Side-chain replacements in a minibinder against a DUF2190 domain-containing protein

Target sequence: MSTTLKNISVYNPGQDITGEAGGSITARTFLKINGNRTGGGNINVVTATAAGRVCGVAANDAASGELVTIARGNSRVVKVTTAGIVVAGAEVEVGSAGKAVTLDAGVAVGYAITGAASGADAEISLY

Starting binder sequence: QSAMERRIWDIFYDALREMVRRGLEDPNEFVMIWGNLLAQRGVSPREVRLATKEINAAMENFPRVLEEVRRQ

Here is the predicted structure of the unmutated complex.
Amino acid sequence: MSTTLKNISVYNPGQDITGEAGGSITARTFLKINGNRTGGGNINVVTATAAGRVCGVAANDAASGELVTIARGNSRVVKVTTAGIVVAGAEVEVGSAGKAVTLDAGVAVGYAITGAASGADAEISLY
Amino acid sequence: QSAMERRIWDIFYDALREMVRRGLEDPNEFVMIWGNLLAQRGVSPREVRLATKEINAAMENFPRVLEEVRRQ
């Protein structure tokens, strides 16, 4: 006797996934979904829009059409470049160029385990 | 400006004075010192948001702000 599973996870929790860059991407910046999967079957991503939702953080630099490893998962701690001062414990949102800024009116995407001066990397626990 | 905003700024300048006392110049060292002082004095990260815009403006020329405190 067997049971056929009708729904299998596409990605496991906290698994790095491969995306295809829809434009220039810098490591340690937030990414967002840029449409449906590409012709190669990869997740289609670009630098996240300020105040918006994210799908993870870029693990490497990528030019348009290149592959990028997406670091993601609730409670995963990753380095993210800041675009403003972030103190430890503060929630963050996406600022300019996919960089972290202190939460204001945007979507909270994580919080700082360790803060940073503007332009330095903070350690962000992702939501 | 609220009393909490003034308190945040008082702590900001205390952190700069500690930077001067220790001979530090790196803005990241400032953030570590200031963050610890805020926590020690019971100012939450949420409360710090009240002054974030003005603090970011001040930090745009950190060497000048630090030197101004050094000369006092």

All structures and binding effects described here are predicted by computation, and none has been measured in a laboratory.

1. Do the binder replacements V31F and W34Q together improve recognition of the target? No, predicted recognition is far worse than for the starting design. Both positions lie in helix 2, where V31 rests against the target's I85, A116 and A117, and W34 against its I85 and V87. The variant cannot be placed reliably on the target, so its contacts are unknown. Phenylalanine may crowd a space suited to valine, and glutamine may cover a nonpolar patch poorly, but the effects cannot be separated. The starting design is kept.

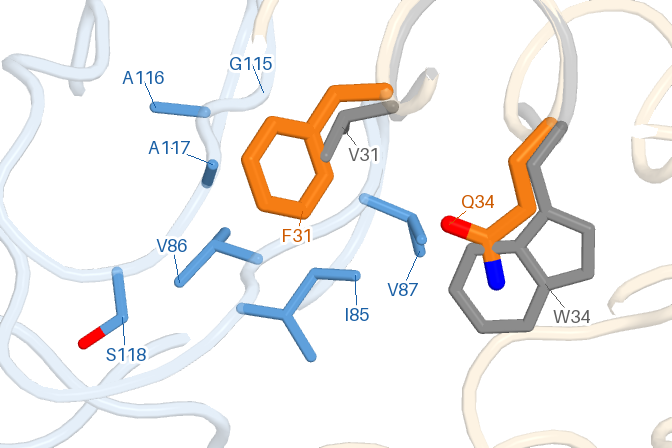
V31F and W34Q, laid onto the starting design's pose near target I85, V87, A116 and A117, with old side chains gray, new ones orange and target residues blue. In every panel, a dashed line is a polar contact in that particular model; the text counts only contacts that most of the models share.

2. Is N28S expected to enhance or reduce affinity? It is expected to reduce it. N28, in helix 2, forms a hydrogen bond to the backbone of target A117, whereas serine only grazes that residue, probably because it is too short to make the bond. Elsewhere, binder V31 gains contact with target G115 and binder L38 with target V87, while binder R49 loses target T102. Asparagine stays.

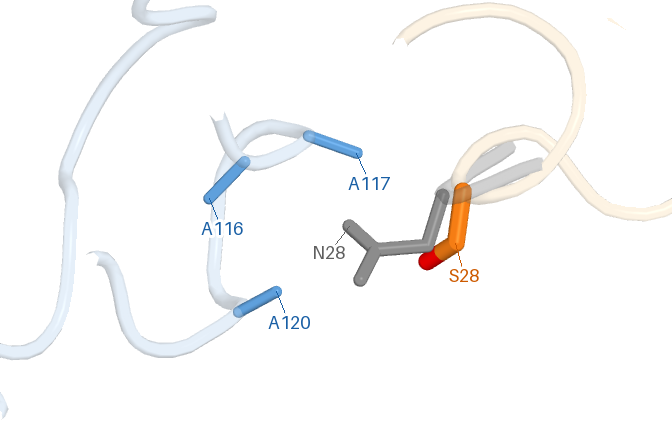
N28S beside target A116, A117 and A120.

3. Is it correct to say that the P45E variant outperforms the starting design in binding the target? No, it is predicted to underperform. Proline and glutamate at this helix 3 position both lie against target G89 and A90, so the contacts do not explain the loss. Proline's rigid ring may help to shape this part of the helix, and it is retained.

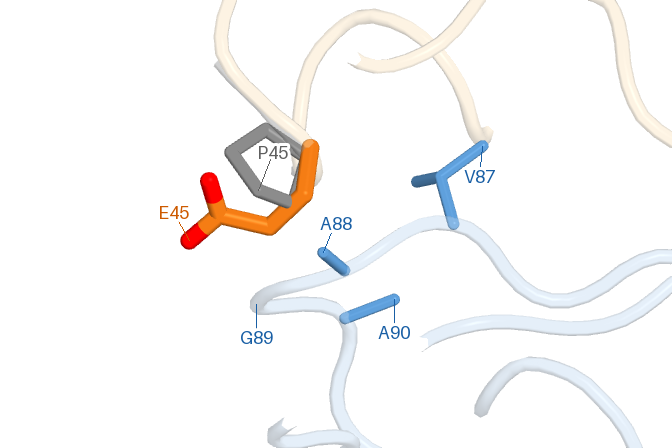
P45E beside target V87, A88, G89 and A90.

4. Does the variant with M32L and W34F bind more tightly than the starting design? No, it is modelled to bind about as tightly. In helix 2, M32 sits against target T114, while leucine only brushes T114 and G115. Phenylalanine at 34 preserves tryptophan's contacts with target I85 and V87, suggesting that a smaller aromatic ring can serve here. The replacements could each be neutral or could offset one another, and neither is carried forward.

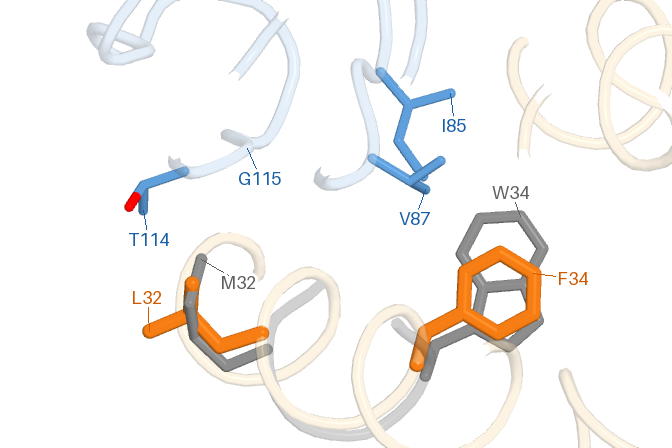
M32L and W34F with target I85, V87, T114 and G115.

5. In which direction do N28Y and R49K together shift affinity? Downward, according to the prediction. In the starting design, N28 bonds to the backbone of target A117, while R49, in helix 3, lies against target T102 and bonds to the backbone of L103. No dependable bound arrangement emerges for the variant. Bulky tyrosine and shorter lysine might each disrupt a hydrogen bond, but neither can be singled out, and both are dropped.

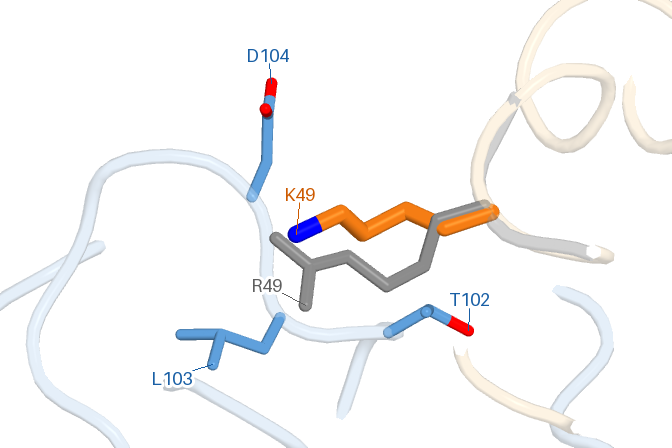
R49K near target T102, L103 and D104.

6. Would the variant with R49F and I55Q bind less well than the starting design? Yes, it is predicted to bind less well. Both replacements are in helix 3. A phenylalanine side chain cannot reproduce arginine's hydrogen bond to target L103, and glutamine puts a polar group where I55 meets the nonpolar target I85. Either could be costly, although the variant's placement is too uncertain to show what happens. The starting design remains the best so far.

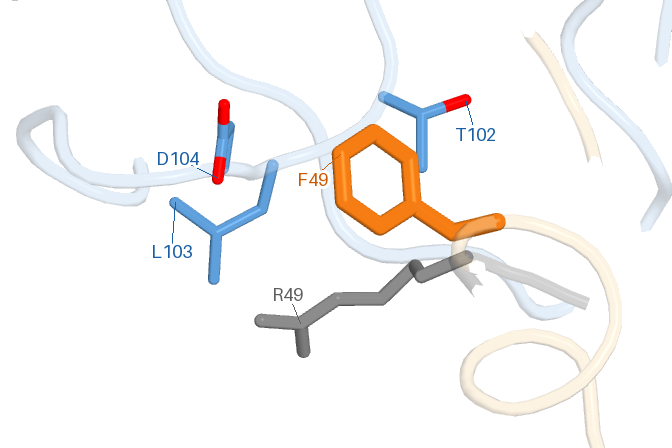
R49F near target T102, L103 and D104.

7. Does R49A improve recognition of the target? Yes, predicted recognition improves. Alanine gives up arginine's packing against target T102 and its hydrogen bond to L103, and makes only faint contact with either, so the contacts do not account for the gain. One possibility is that immobilizing a long, charged side chain and stripping away its water costs more than those interactions repay. This variant becomes the best design so far.

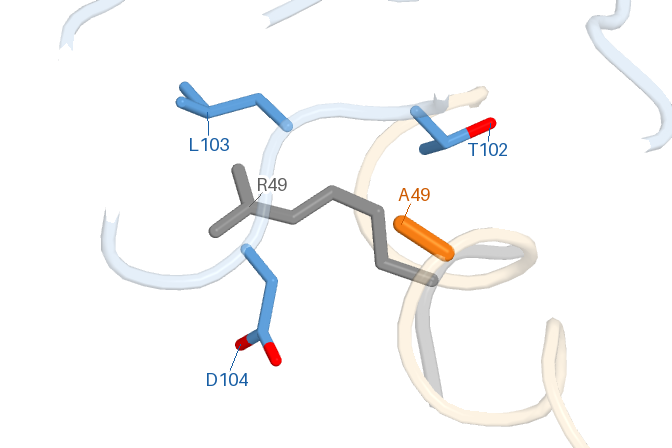
R49A near target T102, L103 and D104.

8. Is F30W, added to the R49A design, expected to enhance or reduce affinity? It is expected to reduce it. F30, in helix 2, has no lasting contact with the target, and tryptophan only just reaches target I85. Binder M59 gains contact with I85, but binder V31 and W34 both lose it, and the salt bridge from binder R46 to target E91 disappears. In this setting the larger ring seems to displace its neighbours while adding little itself, and the variant is set aside.

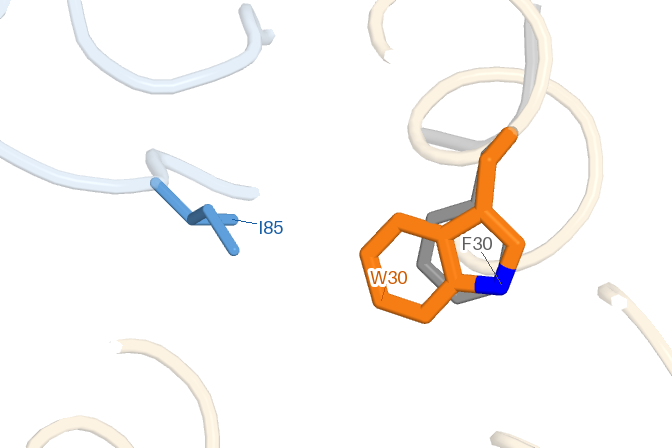
F30W beside target I85.

9. Is it correct to say that the variant with T52I and R64E outperforms the best design so far? Yes, its computed binding is better. In helix 3, T52 only skims target I85 and T102, whereas isoleucine settles against both. Binder M59 also gains contact with I85, although binder R46 loses its salt bridge to target E91. Position 64, in helix 4, makes no steady target contact with either side chain. Fuller nonpolar packing at 52 is therefore the likelier cause, but an indirect effect of the charge reversal cannot be excluded. Both replacements are carried forward with R49A.

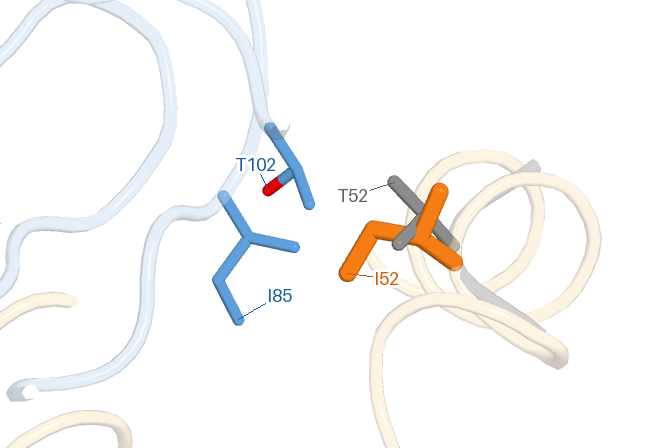
T52I with target I85 and T102.

10. Does the variant with F30W and W34F bind more tightly than the best design so far? Yes, it is predicted to bind more tightly. Position 30 goes from a glancing touch to proper packing against target I85, while position 34 lets go of I85 and keeps target V87. Binder P27 gains contact with target A117, and binder V31 and I55 no longer pack against I85. F30W alone is unfavorable in variant 8, so the smaller ring at 34 may make room for the larger one a helical turn away. That remains an inference, since T52I and R64E are now present too. Both new replacements are kept.

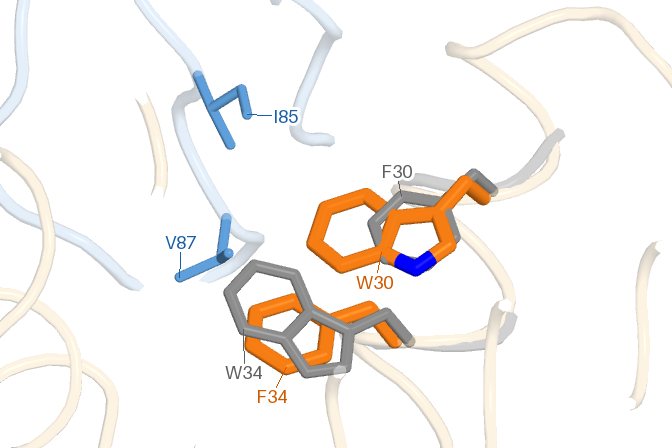
F30W and W34F with target I85 and V87.

11. In which direction does F34L shift the affinity of this updated design? Downward; predicted affinity drops. Phenylalanine lies against target V87, which leucine scarcely reaches. Binder N56 gains packing with target I85, while binder V31 loses target G115. Since tryptophan and phenylalanine both engage V87, the position seems to need the reach and broad face of an aromatic ring as well as nonpolar character. F34 stays.

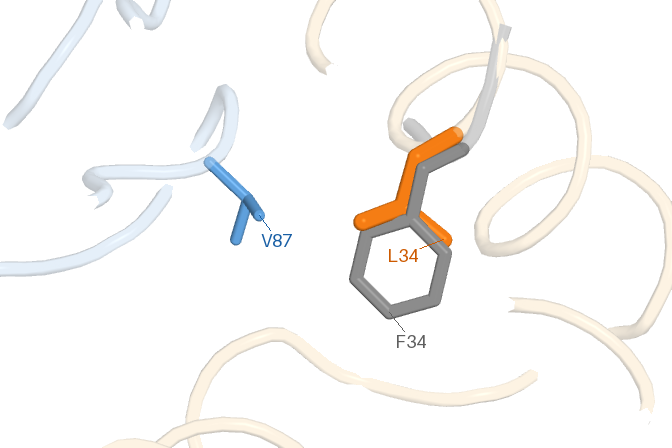
F34L beside target V87.

12. Would the variant with P45N and I55F bind less well than the best design so far? Yes, its modelled binding is weaker. Asparagine keeps proline's contacts with target G89 and A90 and adds a hydrogen bond to the G89 backbone. Position 55 touches target I85 only lightly before and after, and binder V48 loses target V87. As with P45E, removing proline may unsettle helix 3, though the added bulk at 55 could also be responsible. Neither replacement is kept.

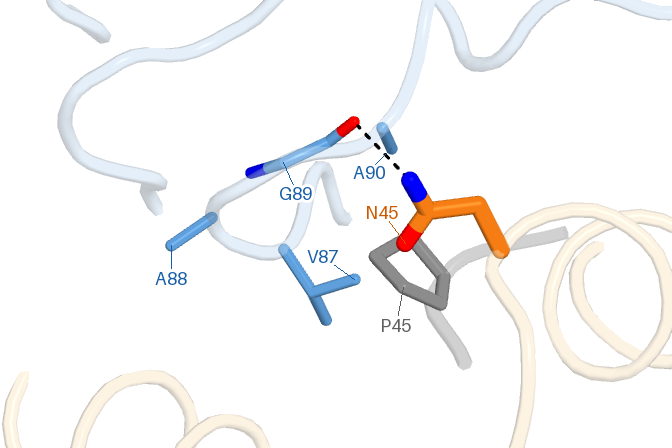
P45N beside target V87, A88, G89 and A90.

13. Does N28F improve recognition of the target? No, predicted recognition falls far below that of the best design so far. The phenyl ring cannot make asparagine's hydrogen bond to the backbone of target A117 and hardly meets that residue. Binder P27, M32 and I52 also lose their contacts with target A117, T114 and I85, respectively. Taken with N28S, this suggests that the site needs both the length and the polar amide of asparagine, which is retained.

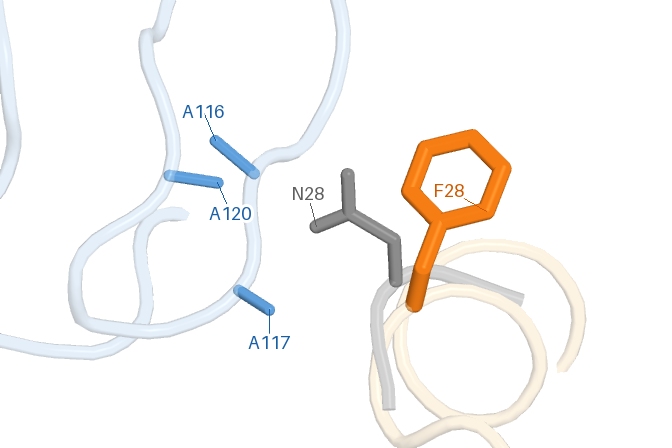
N28F beside target A116, A117 and A120.

14. Are V31M and A49T together expected to enhance or reduce affinity? They are expected to reduce it greatly. V31 nestles against target G115, A116 and A117; methionine leaves G115, keeps both alanines and extends to target I85 and V87. Meanwhile binder P27, M32 and F34 lose target A117, T114 and V87, respectively. Threonine at 49, like alanine, only brushes target T102 and L103. Crowding by the longer methionine is a plausible cause, although this variant does not isolate it. Both replacements are discarded.

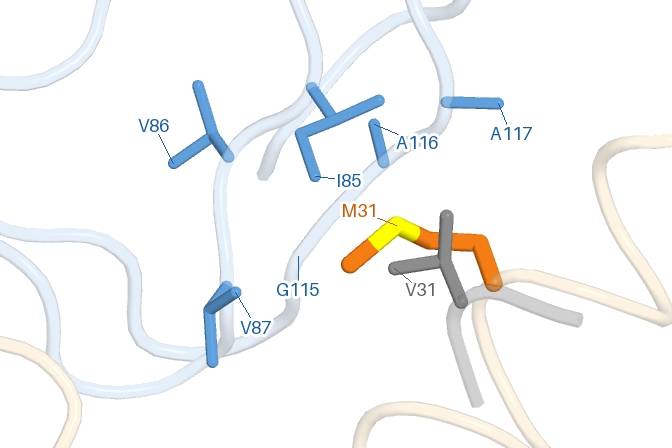
V31M among target I85, V87, G115, A116 and A117.

15. Is it correct to say that the V31E variant outperforms the best design so far? No, it is predicted to underperform by a wide margin. Glutamate keeps valine's contacts with target G115, A116 and A117 and adds a hydrogen bond to the A116 backbone, while binder P27 loses A117. The bond probably cannot repay the cost of drawing a charged group out of water and onto this small, largely nonpolar surface. Its greater length may also hurt, as every variant with a larger residue at 31 fares far worse. Valine stays.

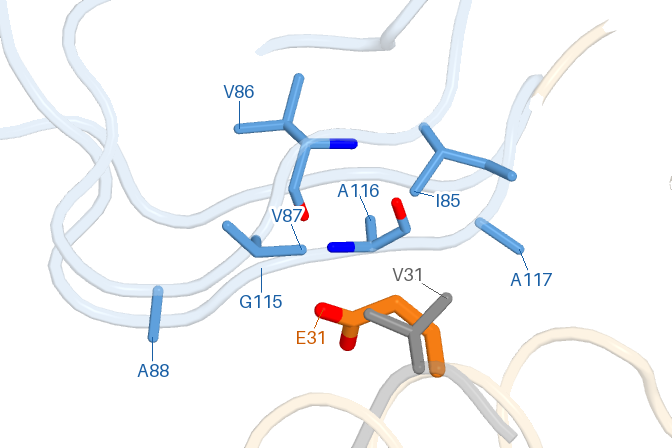
V31E among target I85, V87, G115, A116 and A117.

16. Does the I52Y variant bind more tightly than the best design so far? No, it is computed to bind far less tightly. Isoleucine spans target I85 and T102, but tyrosine holds only T102. Binder V48 also loses target V87, and the salt bridge between binder K53 and target D104 breaks. The long, flat side chain may prevent helix 3 from seating closely, so isoleucine remains the better fit and is kept.

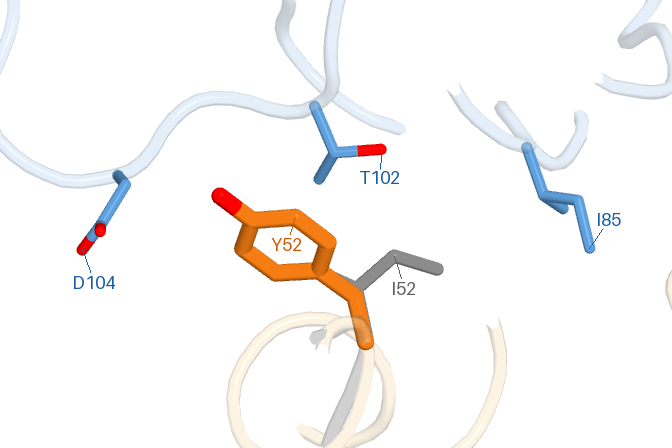
I52Y with target I85, T102 and D104.

17. In which direction do M19V and I52T together shift affinity? Steeply downward, by prediction. Position 19, in helix 1, has no steady target contact before or after. Threonine at 52 keeps target T102 but loses I85, while binder V31 and V48 lose target G115 and V87, respectively. This agrees with variants 9 and 16 in suggesting that contact between position 52 and I85 matters, although M19V could also disturb the binder's own fold. Neither replacement is adopted.

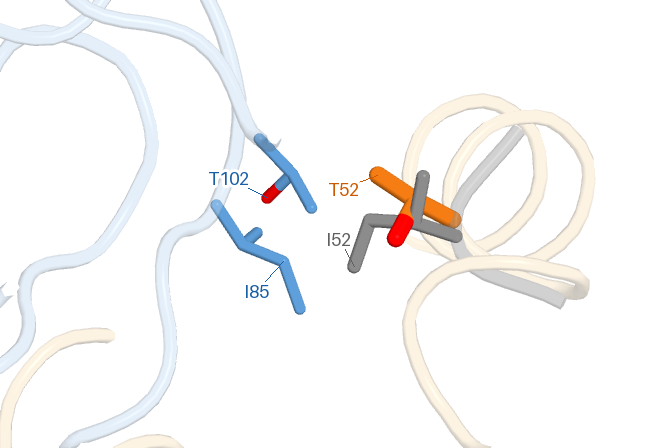
I52T with target I85 and T102.

The best design overall is variant 10, which carries F30W, W34F, R49A, T52I and R64E. It is predicted to bind far better than the starting design, and its interface is modelled with confidence.

Final binder sequence: QSAMERRIWDIFYDALREMVRRGLEDPNEWVMIFGNLLAQRGVSPREVALAIKEINAAMENFPEVLEEVRRQ

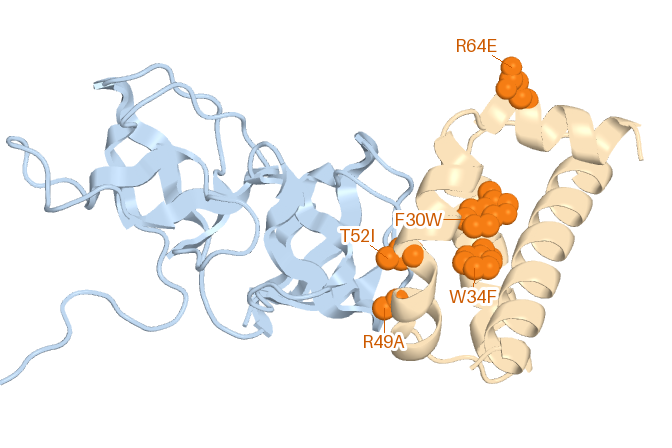
The whole final complex, with the target pale blue, the binder pale orange and the side chains that differ from the start as orange spheres.

The predictions favor a binder that covers the target's loop residues I85 and V87 with closely fitted nonpolar side chains from helices 2 and 3. Binder W30, I52 and M59 gather around I85, with I52 also reaching target T102, while binder F34 and V48 cover V87. Isoleucine is preferred at 52 and an aromatic ring at 34. Tryptophan at 30 is supported only in the design that also has phenylalanine at 34.

Along the target's T114 to A117 stretch, the predictions favor a compact valine at binder position 31 and a backbone-bonding asparagine at 28, flanked by P27 and M32. In helix 3 they favor proline at 45, against target G89 and A90, and a small alanine at 49. Binder N56 bonds to the backbone of target I85 and binder K53 pairs with target D104, although no variant tests either position.

The changes to avoid, on these predictions, are extra bulk or charge at 31, a shorter or aromatic residue at 28, leucine at 34, tyrosine or probably threonine at 52, and loss of proline at 45. An added hydrogen bond is no assurance of better predicted binding, and each side chain is best judged together with what it does to its neighbours' contacts.